Point mutations in a minibinder against an Algibacter lipocalin-like protein

The target is a lipocalin-like domain-containing protein from Algibacter.

Target sequence: MSCSSDNDDNDKDSILLGVWQTSEVTTEATTTFTLVFGDNNTGLSIYAIETNTGEETSSLEPFNWELNGKVVTLLDTDVSGNSYEINDDGQLELTGSAGVVVLDKISNDYSDYY

Starting minibinder sequence: QSPFRIVLNRILRELKDFDIPEKFIERYVKKILKPGGKINIIYQFKSKTVELDLIFDAKTREITVRALNKKTGLKLDAIVPVPPQ

Here is the predicted structure of the unmutated complex.
């Protein structure tokens, strides 16, 4: 049975692919958490701190992922927060965080990270 | 041969035993080539953790490259010249 439902699955994958981010700005620093979802079920987790004096630290963790419906599972990661869901507002929300950890899509272009 | 490619290749040669993907190193070298450029990077993949420091000194035109593989203890402390222009 060939139908247009295959296009719907491709559209969901396409929505996930890209760069998702949340930031917190204080007087001392900007802290940024970024999840990049790219080709071949690859991704990158980036936790960065940039101080007001311009010093920067960055933690990078590559991962693989699986998408099942709206729920994406991060594989081979050491950290808690391995499961995210695209919520009704189009944001990527950490499962079980009750909306505390929520990332916005800032780019469809993940190639800058690869 | 661009000056950026020269300095990147020098840094990649120093880091050859740390098995960090070259695209990540290239990204951060681009980022620190400015006055006061400095970054600390924790690269973690599966059981490998590498801490990397890149520090550009615009006056001397040198990059300090420090690396530590936290699992094996492999360590690097090197200085790489940056060509003018």
């Amino acid at each position: 049975m060939s139908c247009s439902s295959d296009n719907d699955d491709n559209d969901k994958d396409s929505i996930l692919l890209g760069v998702w981010q949340t930031s917190e700005v204080t007087t001392e620093a900007t802290t940024t958490f970024t999840l990049v979802f790219g080709d071949n079920n690859t991704g990158l987790s980036i936790y960065a701190i940039e101080t007001n004096t311009g010093e920067e630290t960055s933690s990078l963790e590559p991962f693989n992922w699986e998408l099942n419906g709206k729920v994406v599972t991060l594989l081979d990661t050491d950290v808690s927060g391995n499961s995210y869901e695209i919520n009704d507002d189009g944001q990527l929300e950490l499962t079980g965080s009750a909306g505390v950890v929520v990332l916005d899509k800032i780019s469809n272009d993940y190639s800058d990270y690869y | 041969q661009s000056p950026f490619r020269i300095v990147l290749n020098r840094i990649l040669r120093e880091l050859k035993d740390f098995d960090i993907p070259e695209k990540f190193i290239e990204r951060y070298v681009k980022k620190i080539l400015k006055p006061g450029g400095k970054i600390n990077i924790i690269y973690q993949f599966k059981s490998k953790t590498v801490e990397l420091d890149l520090i550009f000194d615009a006056k001397t035109r040198e990059i300090t490259v420090r690396a530590l593989n936290k699992k094996t203890g492999l360590k690097l402390d090197a200085i790489v010249p940056v060509p003018p222009q």

Every structure and outcome described here is a computed prediction, and none rests on a binding measurement.

Round 1 tests R27K in the binder's second helix, where the arginine hydrogen bonds to the backbone of target D112 and lies against target Y113. The variant scores below the starting design, which remains the working design. It cannot be placed reliably on the target; lysine keeps the charge but may lack the reach and flat guanidinium group these contacts need.

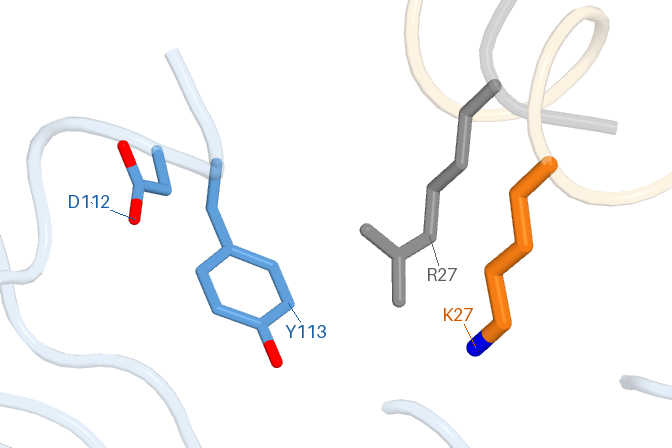
R27K beside target D112 and Y113, with the old side chain in gray, the new one in orange and target residues in blue. Throughout, dashed lines are the polar contacts of just the one model drawn; some don't hold up in repeat predictions, and the text doesn't count them.

Round 2 makes F45Y in the binder's first strand, at a ring that touches target P62. The modelled interface is essentially unchanged, and F45 stays. Tyrosine meets the same proline, so its hydroxyl seems to add little.

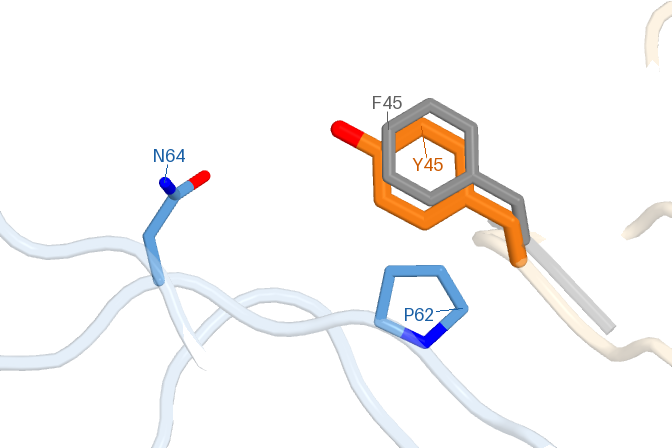
F45Y with target P62 and N64.

In round 3, K31N replaces a second-helix lysine that forms a salt bridge with target E56. The variant is expected to be a weaker binder and is set aside. Its binding mode is uncertain, but a short, neutral amide cannot reproduce the charge pair, which probably accounts for the loss.

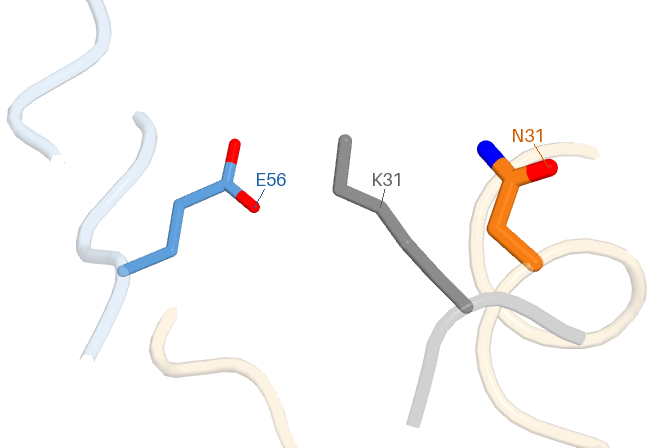
K31N with target E56.

Round 4 introduces Y28L on the same helix, where tyrosine hydrogen bonds to target S58 and covers target S58 and L60. The modelled interface deteriorates, so Y28 is retained. No dependable complex emerges; leucine offers neither the hydroxyl nor the broad ring, and either could matter.

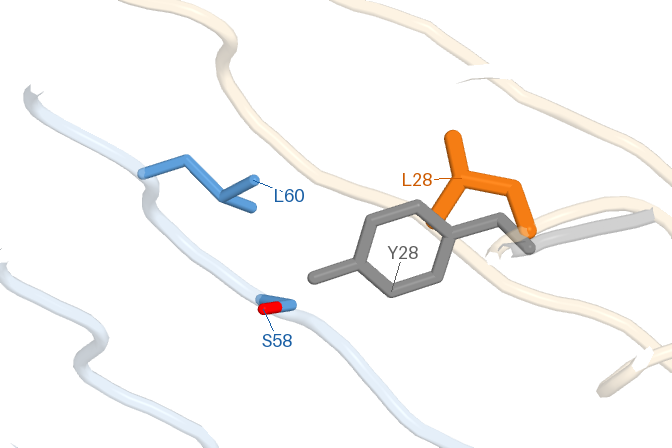
Y28L overlaid on the earlier design's pose, with target S58 and L60.

Round 5 tries Y43I, at a strand residue resting against target P62. The variant scores about level with the working design and is not adopted. This suggests that the ring is dispensable, although the placement is too uncertain to show what isoleucine touches.

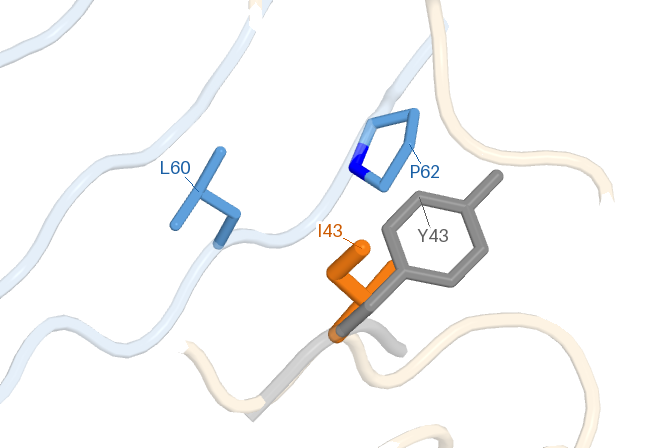
Y43I near target L60 and P62.

Round 6 makes I42Y in the same strand. The isoleucine forms backbone hydrogen bonds with target S58 and L60 and contacts target S59. The modelled interaction holds steady, and I42 stays. The new contacts are unresolved, but pairing between backbones may depend little on this side chain.

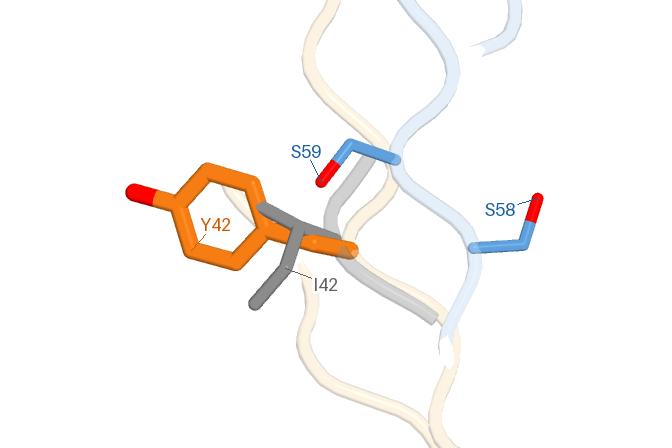
I42Y alongside target S58 and S59.

Round 7 exchanges the ring that touches target P62 for a small branched side chain, F45V. The variant scores much the same and is not kept. Valine still reaches the proline, so a ring appears unnecessary there. Meanwhile, binder R27 moves its hydrogen bond from the backbone of target D112 to target Y113.

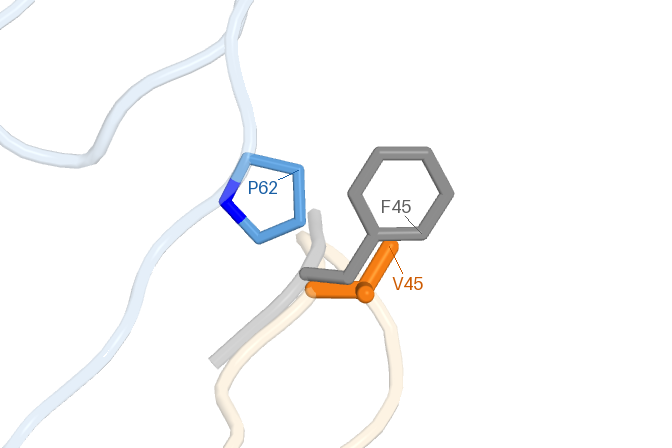
F45V with target P62.

In round 8, F24L alters a second-helix residue that sits against target L44, L60 and P62. The modelled interface improves, and the variant becomes the working design. Leucine keeps target L44 and L60 and trades P62 for Y113, while binder R27 switches its hydrogen bond from target D112 to Y113. The smaller hydrophobic side chain may let the helix settle more comfortably. The R27 switch alone is an unlikely explanation, since it also accompanies F45V.

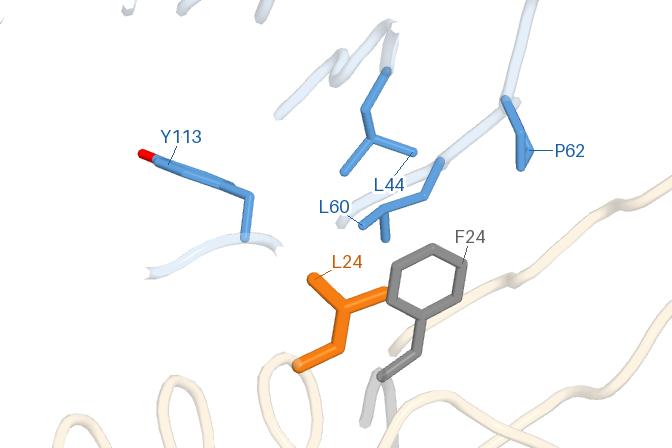
F24L among target L44, L60, P62 and Y113.

Round 9 applies Y28T to this working design, in which the tyrosine lies over target S58 and L60. The modelled interaction gets much weaker, and the mutation is dropped. No reliable arrangement is predicted. Threonine has a hydroxyl but is probably too short to cover this surface, and its branching is unfavorable in helices.

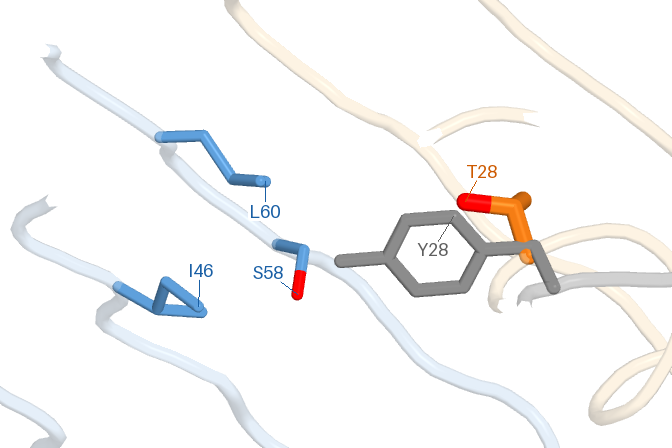
Y28T with target I46, S58 and L60.

Round 10 tests K31Y at the lysine paired with target E56. The variant scores below the working design, so K31 stays. Its position on the target is unclear. A large neutral residue fares poorly here, as a small one does, which points to the positive charge as the useful feature.

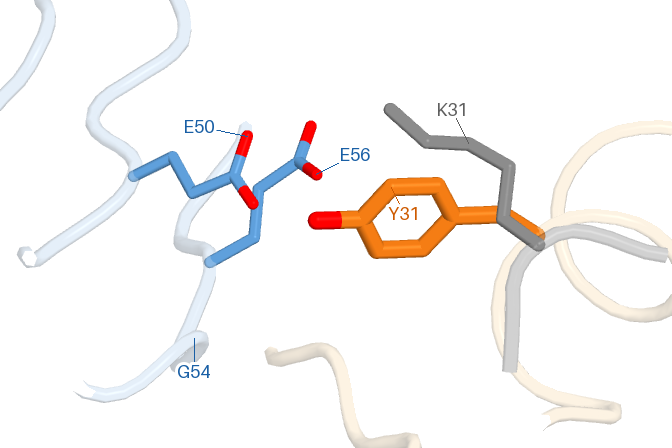
K31Y overlaid on the earlier design's pose, with target E50, G54 and E56.

Round 11 enlarges the ring next to target P62 with F45W. Predicted binding is about the same, and the working design stands. Tryptophan touches the proline, while binder Y28 loses contact with target S58. The extra aromatic surface apparently finds nothing more to cover.

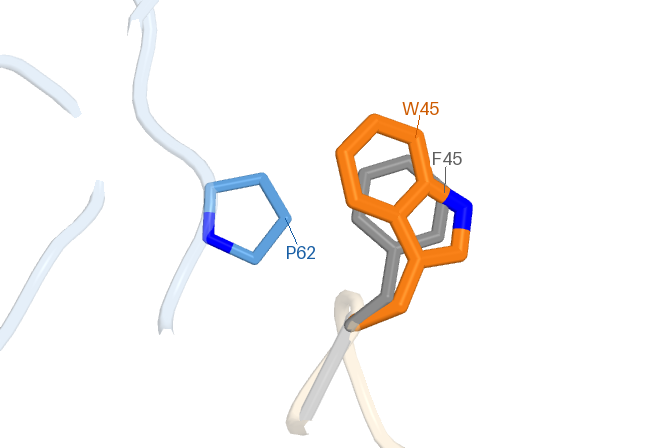
F45W with target P62.

In round 12, R27D replaces the arginine that now both leans on target Y113 and hydrogen bonds to it. The variant is expected to be a far weaker binder and is discarded. Its contacts cannot be assigned with confidence. Aspartate is much shorter, and its negative charge may also be repelled by target D112.

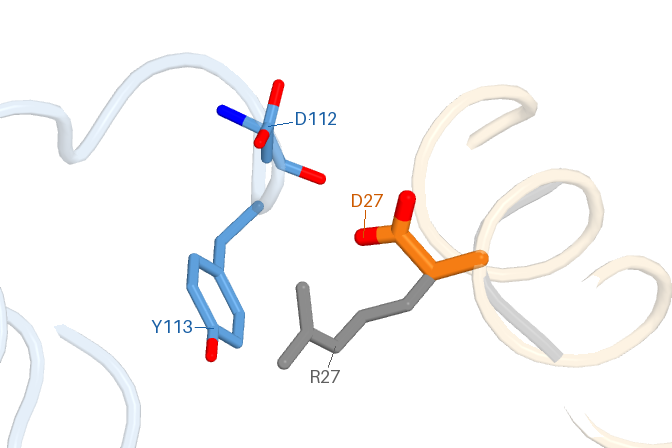
R27D overlaid on the earlier design's pose, with target D112 and Y113.

Round 13 makes I39L, at a first-strand residue in contact with target E56. The modelled interface deteriorates, and I39 is retained. There is no trustworthy geometry to explain this. One possibility is that isoleucine, which branches closer to the backbone, better supports the extended strand that pairs with the target.

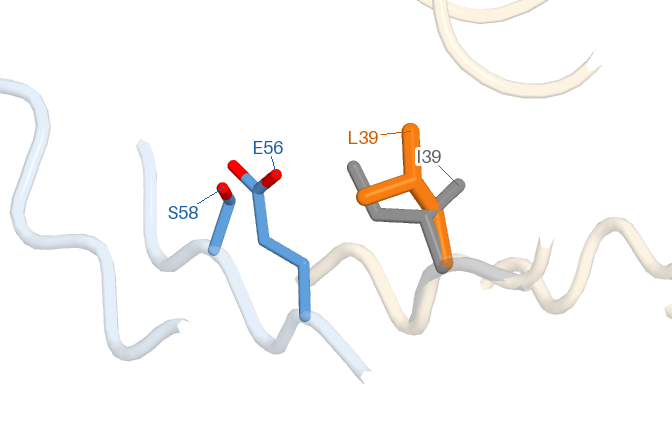
I39L overlaid on the earlier design's pose, with target E56 and S58.

Round 14 puts an acidic residue in place of the ring against target P62, with F45D. The modelled interaction gets much stronger, and the mutation joins F24L in the working design. Aspartate still touches the proline, and the neighboring binder residue K46 now forms a salt bridge with target D76, although binder Y28 loses contact with target S58. Since tyrosine, valine and tryptophan make little difference here, the benefit may be indirect, with aspartate helping to orient the loop that carries K46.

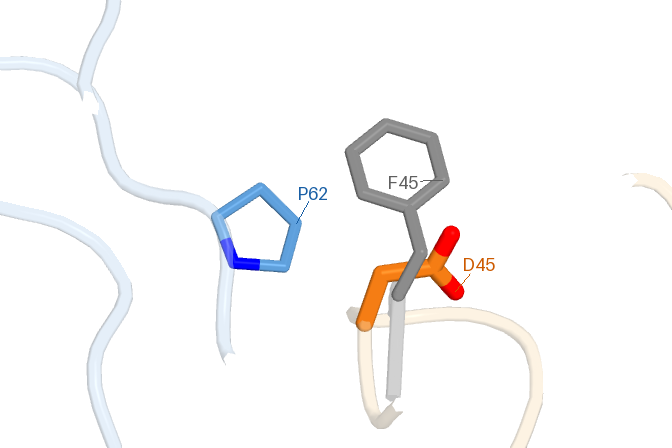
F45D with target P62.

Round 15 brings I42Y into the updated design, where the isoleucine's backbone pairs with target S58 and L60. The variant scores on a par with the working design and is not carried forward. Tyrosine preserves the pairing and adds contacts with target T57 and S59, and binder Y28 regains target S58. These additions bring no clear benefit, consistent with a position that contributes mainly through its backbone.

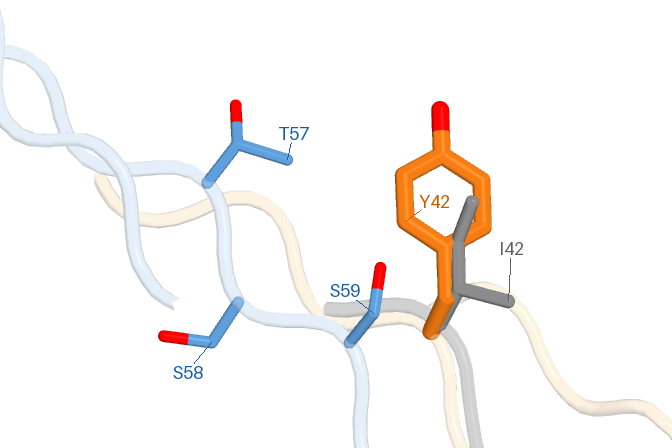
I42Y alongside target T57, S58 and S59.

In round 16, K23I changes a second-helix lysine lying against target Y113 and Y114. The variant is expected to be a stronger binder and becomes the working design. Isoleucine touches the same residues, so the contacts alone do not explain the gain. A compact nonpolar side chain may suit the aromatic rings better than a flexible, charged one.

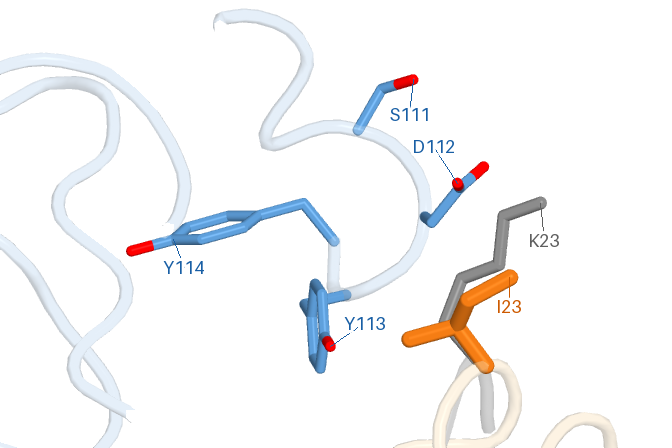
K23I with target S111, D112, Y113 and Y114.

Round 17 tests P35K toward the end of the second helix, where proline has no persistent contact with the target. The modelled interface improves, and the mutation is kept. Lysine forms salt bridges with target E50 and E56 and hydrogen bonds to the backbone of target G54. Matching this acidic patch with a positive charge is the likely reason, though removing proline may also relax the local backbone.

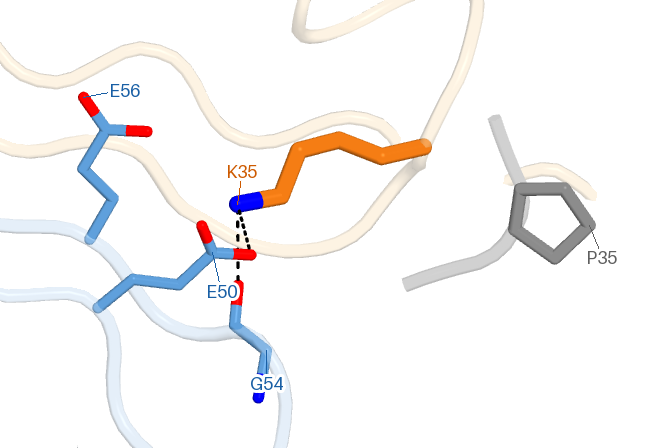
P35K with target E50, G54 and E56, the old binder overlaid on the new pose.

Round 18 introduces Y28I at the tyrosine, which in this working design covers target S58 and L60. The variant scores far below the working design and is rejected. How it would sit on the target is unresolved. Taken with leucine and threonine, the result suggests that this site needs more than a smaller hydrophobic or hydroxyl-bearing residue, and that branching near the helix backbone adds to the cost.

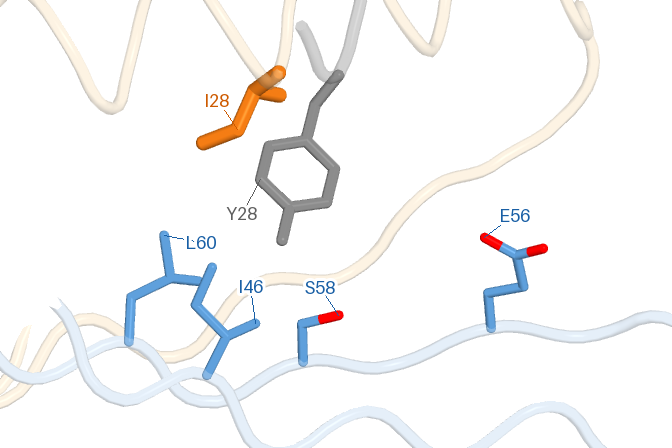
Y28I with target I46, E56, S58 and L60.

Round 19 makes Y43W, at the strand tyrosine that touches target P62. The modelled interaction is neither clearly stronger nor weaker, and Y43 stays. Tryptophan spreads across target L44, L60 and P62, and binder Y28 gains a hydrogen bond to target S58. The added contacts bring no evident advantage, and, as with isoleucine, the position appears tolerant.

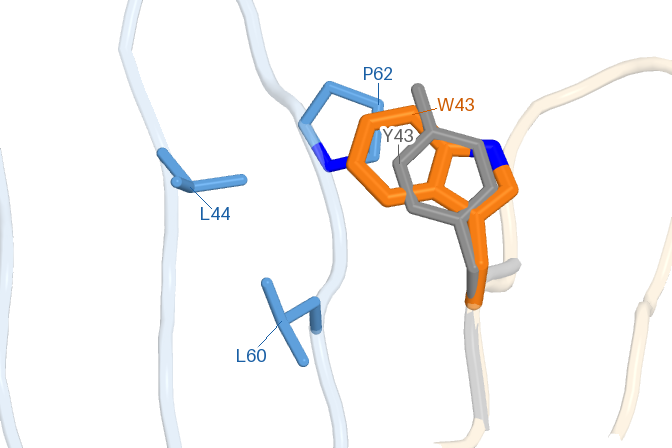
Y43W with target L44, L60 and P62.

The best design overall is the one from round 17, carrying K23I, F24L, P35K and F45D. It scores far above the starting design, and its interface is predicted with confidence.

Final minibinder sequence: QSPFRIVLNRILRELKDFDIPEILIERYVKKILKKGGKINIIYQDKSKTVELDLIFDAKTREITVRALNKKTGLKLDAIVPVPPQ

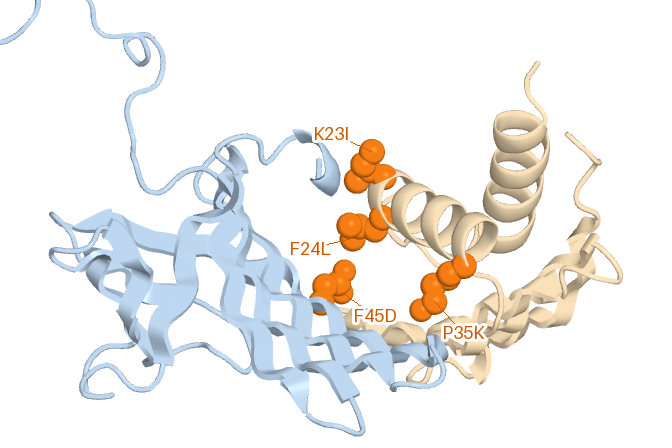
The final complex, with the target in pale blue, the binder in pale orange and the side chains that differ from the start as orange spheres.

The predictions favor a binder that pairs a strand with the target, using the backbones of binder K38, N40, I42 and Q44 against target E56, S58 and L60. In this strand, isoleucine is preferred to leucine at position 39, whereas larger side chains at 42 and 43 gain nothing evident. On the binder's helix, they favor isoleucine at 23 against target Y113 and Y114, leucine at 24 against target L44 and L60, arginine at 27 on target Y113, and tyrosine at 28 over target S58 and L60.

Around these contacts, the predictions favor lysines facing the target's acidic residues: binder K31 with target E56, binder K35 with target E50 and E56, and binder K46 with target D76, the last apparently helped by aspartate rather than a hydrophobic residue at binder position 45. The binder changes most to be avoided are an acidic residue at 27 and threonine or isoleucine at 28. Lysine at 27, leucine at 28 or 39, and neutral residues at 31 are also predicted to weaken binding.